The target is the MJ1316 RNA cyclic group end recognition domain-containing protein from Desulfurococcaceae.

Target sequence, possibly one domain of the protein: MGRKRGELENWLRRIVFGGFKNNYVIYIRYRTESDEILKPVPGELIIDLRTGYIYTHNEIIPLHRVEEIRDKNNRVLYKRVKNKG

Starting nanobody, numbered sequentially along the chain: EVQLVESGGGLVQPGGSLRLSCAASGRTSRVILMGWYRQAPGKGRELVAGISAFSGNTGYADSVKGRFTISRDNAKNTLYLQMNSLRPEDTAVYYCAFRVALNEDDPTDFKKYWGQGTLVTVSS

All structures and binding effects described here are predicted by computation, and none has been measured.

Q: The starting binder has no reliable pose, so its contacts are unknown. What happens when its CDR2 takes S to F at position 55, N to Q at position 57 and G to F at position 59?

A: The result is a predicted loss. The pose remains uncertain, leaving no contacts to explain it. As with any losing design, the edits are dropped and the best design so far stands.

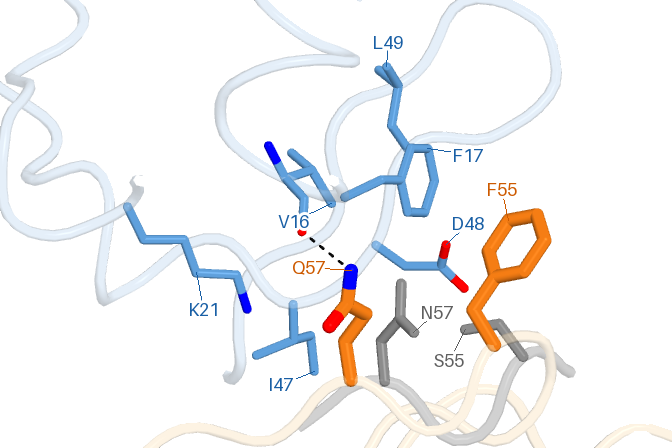
The binder edits N to Q at 57 and S to F at 55 near target F17, I47 and D48, with old side chains gray, new ones orange and target residues blue. The close-ups each come from a single predicted structure, whose polar contacts are dashed; the text counts only contacts that most of the models share.

Q: Still without known contacts, what does G to A at position 50 in CDR2 do?

A: It brings a predicted gain and is kept. The binder now has a credible pose, with A50 against target I47. The added methyl group probably supplies a small hydrophobic contact, and alanine may also steady the backbone.

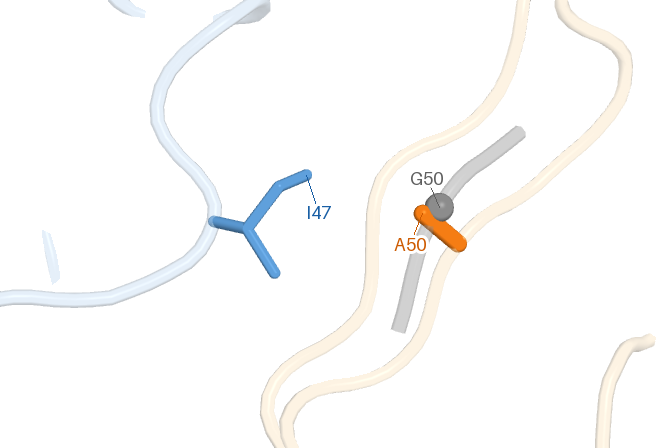
G to A at binder position 50, beside target I47.

Q: In CDR2, the backbone of T58 hydrogen-bonds to target K21, and G59 grazes target I47. How do T to Y at position 58 and G to A at position 59 fare?

A: Together they give a predicted gain, and both carry forward. Y58 retains the backbone bond and A59 rests against target L45, although binder K112 loses a hydrogen bond to the backbone of target H57. The new hydrophobic contact may help, but the two edits cannot be judged separately.

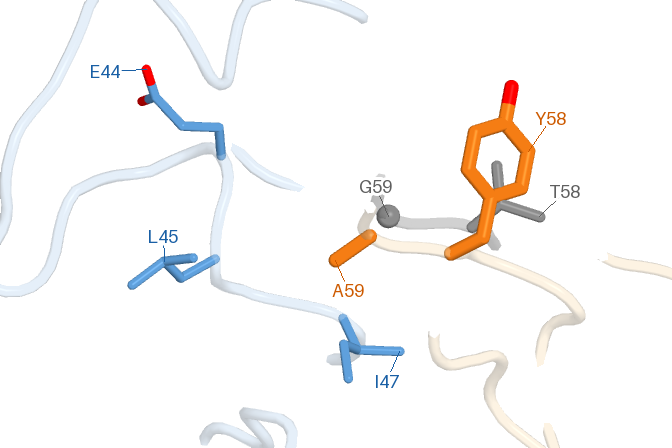
G to A at binder position 59 and T to Y at 58, with target E44, L45 and I47.

Q: Binder N57 touches target F17 and hydrogen-bonds to the backbone of target I47. In CDR3, R99 bonds to the backbone of target T56 and H57 and lies against target N58 and I60, while D105 has no lasting contact. What comes of N to R at position 57, R to S at position 99 and D to N at position 105?

A: A predicted gain makes this the best design so far. R57 keeps only the F17 contact, and neither S99 nor N105 holds on to the target. Elsewhere, binder F54 meets target Y55 and binder K112 recovers its bond. Removing the long R99 may let the surfaces settle differently, though no edit is tested alone.

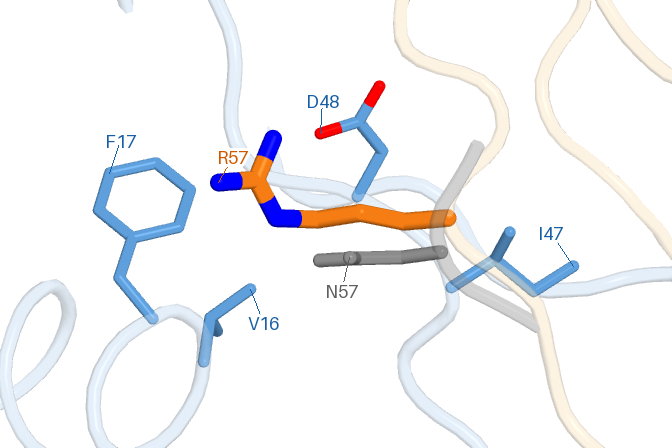
N to R at binder position 57, near target V16, F17, I47 and D48.

Q: P107 in CDR3 sits against target Y53, Y55 and I60. What is the effect of P to I at position 107?

A: The predicted loss is large. Isoleucine touches the same residues, so the contacts do not explain it. Proline restricts the backbone and fits well against aromatic rings, and either property may matter more here than hydrophobicity.

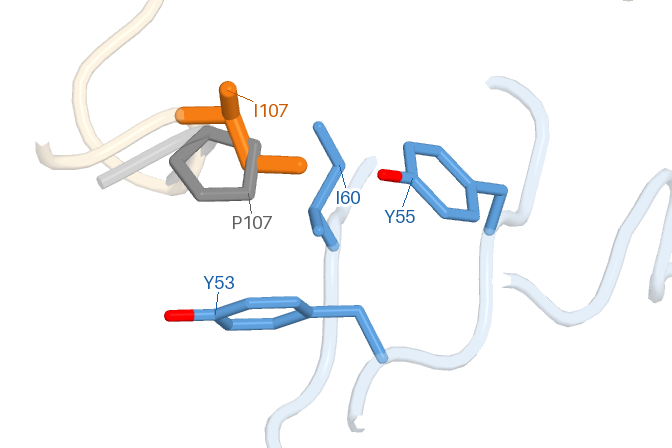
P to I at binder position 107, with target Y53, Y55 and I60.

Q: I32 in CDR1 contacts target I60, binder F54 lies on target R50 and Y55, and binder Y58 has its backbone bond to target K21. What about I to W at position 32, F to T at position 54 and Y to L at position 58?

A: These edits produce a large predicted loss. W32 reaches target Y55 as well as I60, but T54 only skims target D48 and R50, and L58 has no stable contact. Binder A50 and S52 also lose their packing against target I47 and D48. New contacts from binder L33 to target H57 and binder A59 to target I47 apparently cannot offset a loosened CDR2.

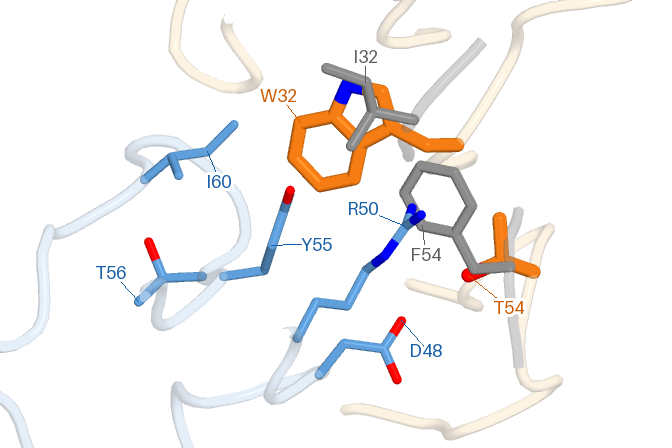
I to W at binder position 32 and F to T at 54, with target D48, R50, Y55 and I60.

Q: Besides the F54 contacts, binder R57 rests on target F17 and binder D106 brushes target Y53. Where do F to D at position 54, R to H at position 57 and D to L at position 106 lead?

A: They lead to a large predicted loss. The binder can no longer be placed reliably. One possible cause is that aspartate removes the ring lying on target R50 and Y55 and puts a negative charge near target D48.

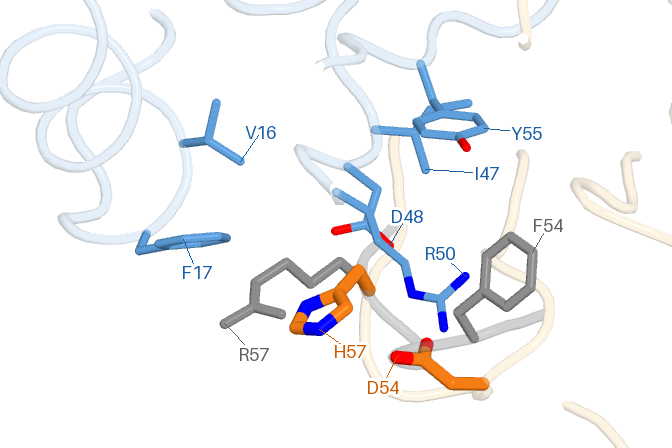
R to H at binder position 57 and F to D at 54, laid onto the earlier pose near target F17, D48, R50 and Y55.

Q: Binder Y58 bonds to target K21, and binder P107 meets target Y53, Y55 and I60. How does the design respond to Y to H at position 58 and P to F at position 107?

A: Its predicted loss is large. H58 gives up the bond and only grazes target K21 and I47. F107 keeps the proline's partners, and binder T108 adds a contact with target P62. The missing bond, altered loop geometry or both could be responsible.

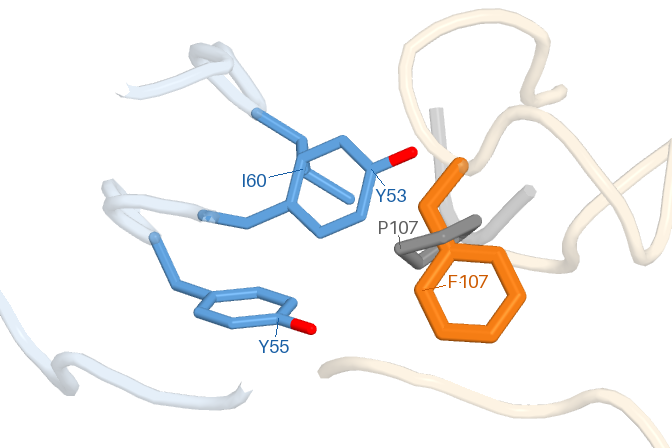
P to F at binder position 107, among target Y53, Y55 and I60.

Q: I51 in CDR2 lightly touches target I47, binder D106 does the same to target Y53, and binder P107 occupies its tyrosine-rich patch. What follows from I to L at position 51, D to N at position 106 and P to D at position 107?

A: A predicted loss follows. L51 and N106 remain marginal contacts. D107 hydrogen-bonds to target Y55 and keeps touching I60 but leaves Y53, while binder T108 reaches target P62. The new bond probably does not repay the cost of replacing proline with a charge on this largely nonpolar surface.

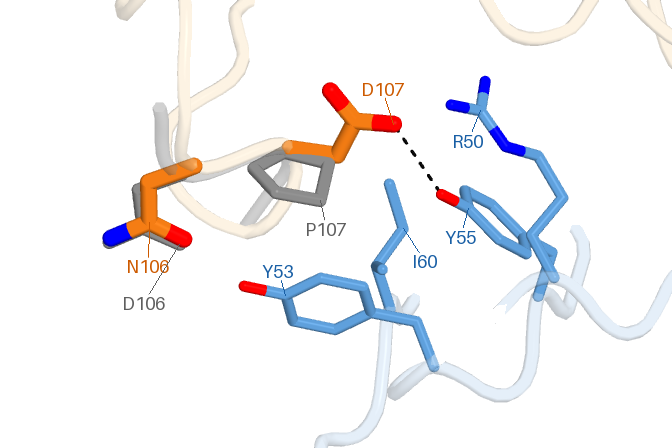
P to D at binder position 107 and D to N at 106, with target R50, Y53, Y55 and I60.

Q: Binder A50 contacts target I47, binder F54 covers target R50 and Y55, and T108 in CDR3 meets target Y53 and I60. What results from A to G at position 50, F to I at position 54 and T to I at position 108?

A: The prediction is a large loss, and the pose becomes uncertain. Glycine undoes the edit that first gave a credible pose, and isoleucine lacks the flat face of phenylalanine. Either could contribute, and the effect of I108 cannot be separated out.

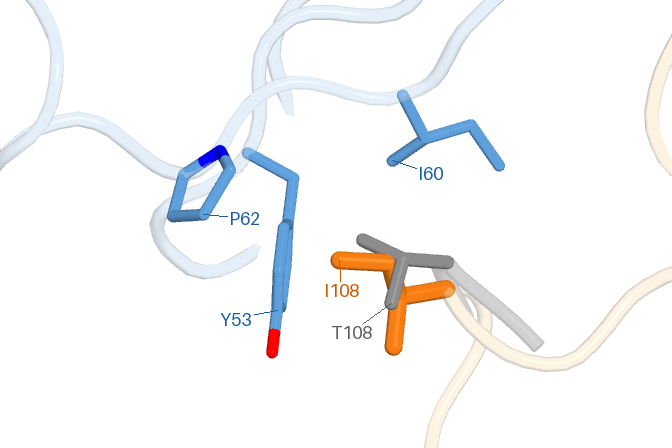
T to I at binder position 108, near target Y53, I60 and P62.

Q: L33 in CDR1 lies against target I47 and Y55, S55 in CDR2 hydrogen-bonds to target D48, and F110 in CDR3 touches target I60. How do L to K at position 33, S to N at position 55 and F to T at position 110 turn out?

A: They bring a large predicted loss, with no dependable pose. Lysine may put a charge into a hydrophobic spot, and asparagine may not reproduce the short reach of the serine hydroxyl to target D48.

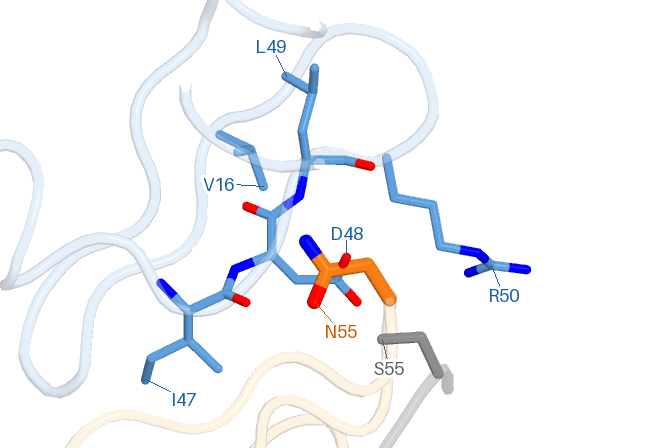
S to N at binder position 55, laid onto the earlier pose near target I47, D48 and R50.

Q: Binder I51 grazes target I47, binder R57 leans on target F17, and binder T108 contacts target Y53 and I60. What happens with I to V at position 51, R to M at position 57 and T to K at position 108?

A: This design shows a predicted loss. V51 still grazes I47, while M57 adds target V16 and K108 adds target P62 to their existing partners. The wider contacts do not explain the result, although arginine's charge may suit the neighborhood of target D48 better than methionine does.

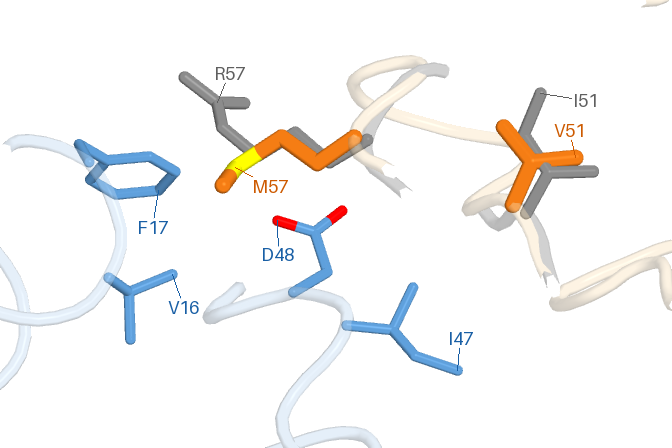
R to M at binder position 57 and I to V at 51, with target V16, F17, I47 and D48.

Q: Binder A50 sits on target I47, binder Y58 bonds to target K21, and binder A59 now just brushes target K21, E44, I46 and I47. What if the starting residues return, with A to G at position 50, Y to T at position 58 and A to G at position 59?

A: The reversal causes a large predicted loss. All three positions make only faint contact, the K21 bond disappears, and framework Y37 loses its hydrogen bond to target H57. Since T58 made the K21 bond in an earlier design, that bond probably depends on how the whole segment is seated.

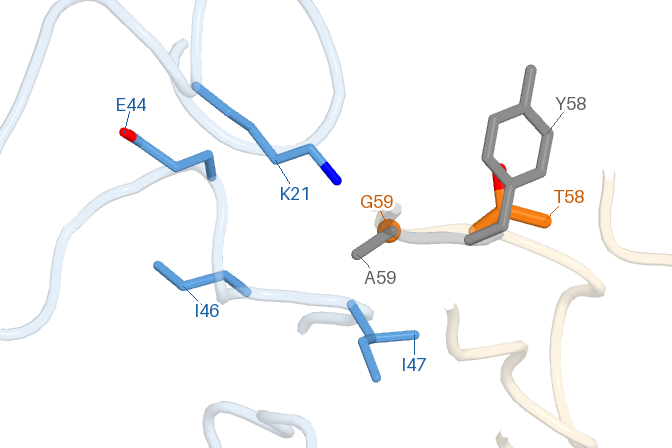
A to G at binder position 59 and Y to T at 58, with target K21, E44, I46 and I47.

Q: Binder F54 spans target R50 and Y55, next to the bond from binder S55 to target D48. What do F to L at position 54 and S to A at position 55 do?

A: A large loss is predicted. L54 holds R50 but loses Y55, and A55 has no hydroxyl to offer D48. Binder Y58 also loses its bond to target K21, though binder R57 gains contact with target I47. The ring and hydroxyl may work together to position CDR2.

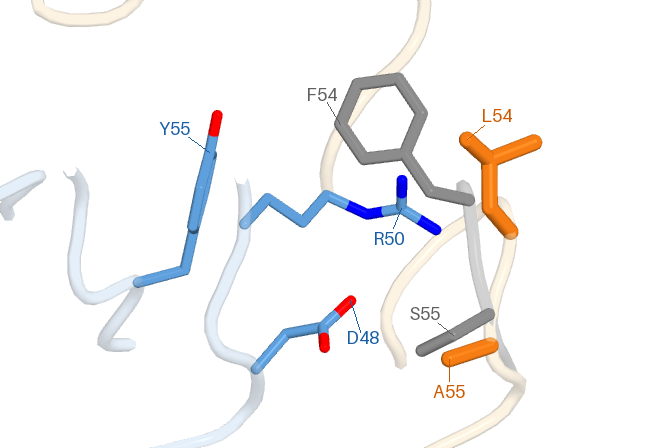
F to L at binder position 54 and S to A at 55, beside target D48, R50 and Y55.

Q: Binder L33 presses on target I47 and Y55, D109 in CDR3 has no lasting contact, and binder F110 meets target I60. What comes of L to V at position 33, D to V at position 109 and F to R at position 110?

A: They yield a predicted gain, and all are carried forward. V33 lightly touches target I47, Y55, T56 and H57, while V109 makes no stable contact. R110 keeps the I60 contact and adds a hydrogen bond to the backbone of target N58. Arginine's nonpolar stem and polar tip can serve both roles, a plausible benefit that this combination does not isolate.

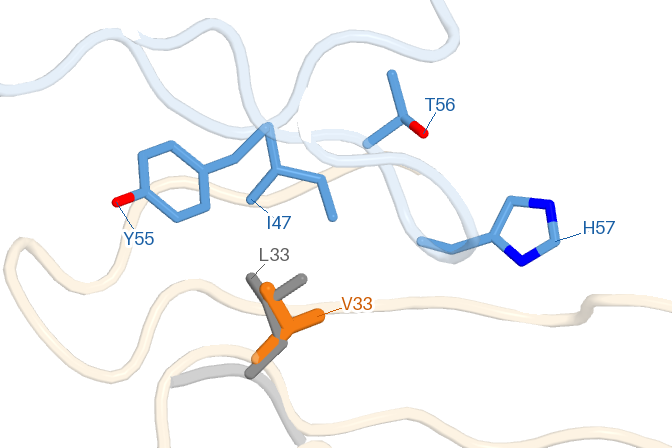
L to V at binder position 33, with target I47, Y55, T56 and H57.

Q: Binder F54 still lies on target R50 and Y55, binder R57 on target F17, and binder P107 on target Y53, Y55 and I60. How do F to D at position 54, R to T at position 57 and P to F at position 107 compare?

A: They give a large predicted loss and leave the pose unresolved. Changing these contacts in both CDR2 and CDR3 probably weakens the hold of each loop.

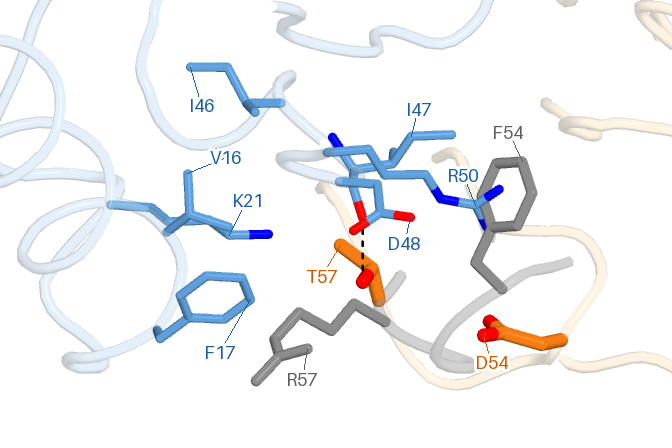
R to T at binder position 57 and F to D at 54, near target F17, I47, D48 and R50.

Q: Binder A50 now contacts target H57 as well as I47, and binder S55 bonds to target D48. What is the result of A to M at position 50 and S to F at position 55?

A: The predicted loss is large, and no trustworthy pose emerges. Methionine may overfill the space that alanine occupies, while phenylalanine adds bulk and cannot hydrogen-bond to D48.

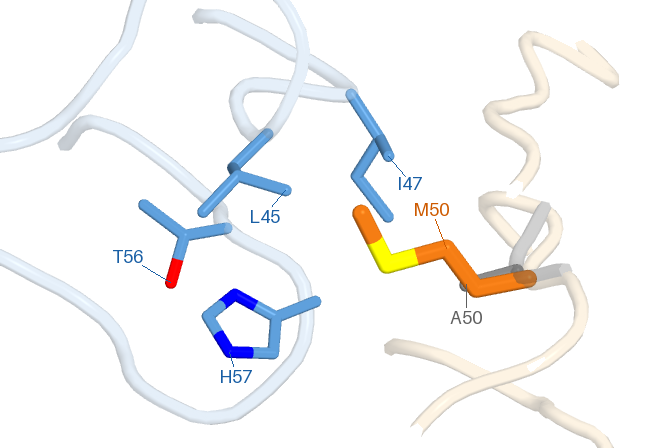
A to M at binder position 50, near target L45, I47, T56 and H57.

Q: Binder I32 touches target Y55 and I60, binder S55 bonds to target D48, and binder R57 meets target F17. How do I to V at position 32, S to N at position 55 and R to D at position 57 fare?

A: This combination is a large predicted loss, with an uncertain placement. Valine shortens a hydrophobic contact, asparagine may disturb the D48 bond, and aspartate may be repelled by that same acidic residue.

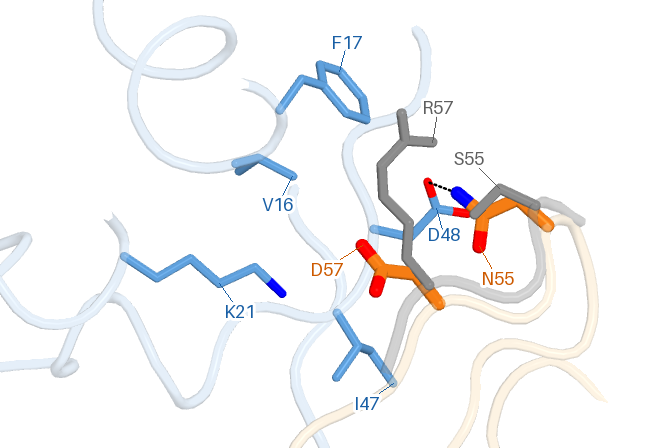
R to D at binder position 57 and S to N at 55, near target F17, K21, I47 and D48.

The best design overall is the one that introduces V33, V109 and R110, keeping the earlier A50, R57, Y58, A59, S99 and N105. It is a large predicted gain over the start, with moderate confidence in its interface.

Final sequence: EVQLVESGGGLVQPGGSLRLSCAASGRTSRVIVMGWYRQAPGKGRELVAAISAFSGRYAYADSVKGRFTISRDNAKNTLYLQMNSLRPEDTAVYYCAFSVALNENDPTVRKKYWGQGTLVTVSS

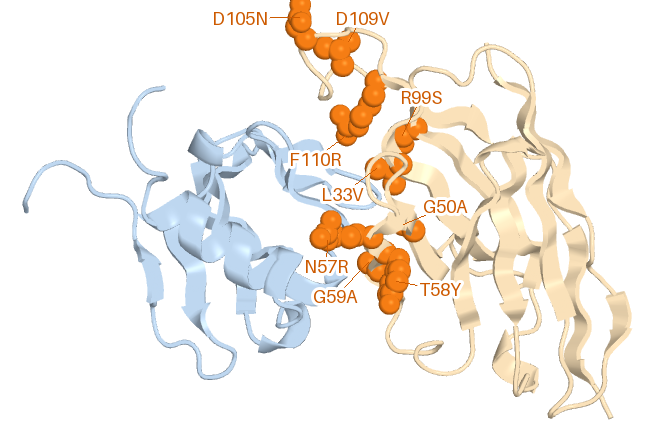
The final complex, with the target pale blue, the binder pale orange and side chains that differ from the start shown as orange spheres.

For this target, the predictions favor a closely fitted CDR2. Binder position 50 suits alanine, a small hydrophobic residue against target I47 and H57. Position 54 suits an aromatic ring across target R50 and Y55, while serines at 52 and 55 offer hydroxyls to target D48. Binder R57 rests on target F17, Y58 bonds through its backbone to target K21, and the small A59 meets target L45.

On the target's Y53, Y55 and I60 patch, the favored binder residues are isoleucine at 32, proline at 107 and threonine at 108. Long, basic R110 and K112 reach the backbone of target N58 and H57, and framework Y37 and L47 also meet target H57. Binder D62 lies near the like charge of target E44, a possible weakness that no edit tests.

The predictions argue against glycine or bulk at binder position 50, losing the ring at 54 or the serine at 55, acidic residues at 54 or 57, and replacing Y58 or P107. Only the edits to A50 and I107 are tested alone, so the other preferences are inferred from combinations and modelled contacts. Added contacts repeatedly accompany predicted losses, which suggests that preserving the fit of the loops matters more than touching more of the target.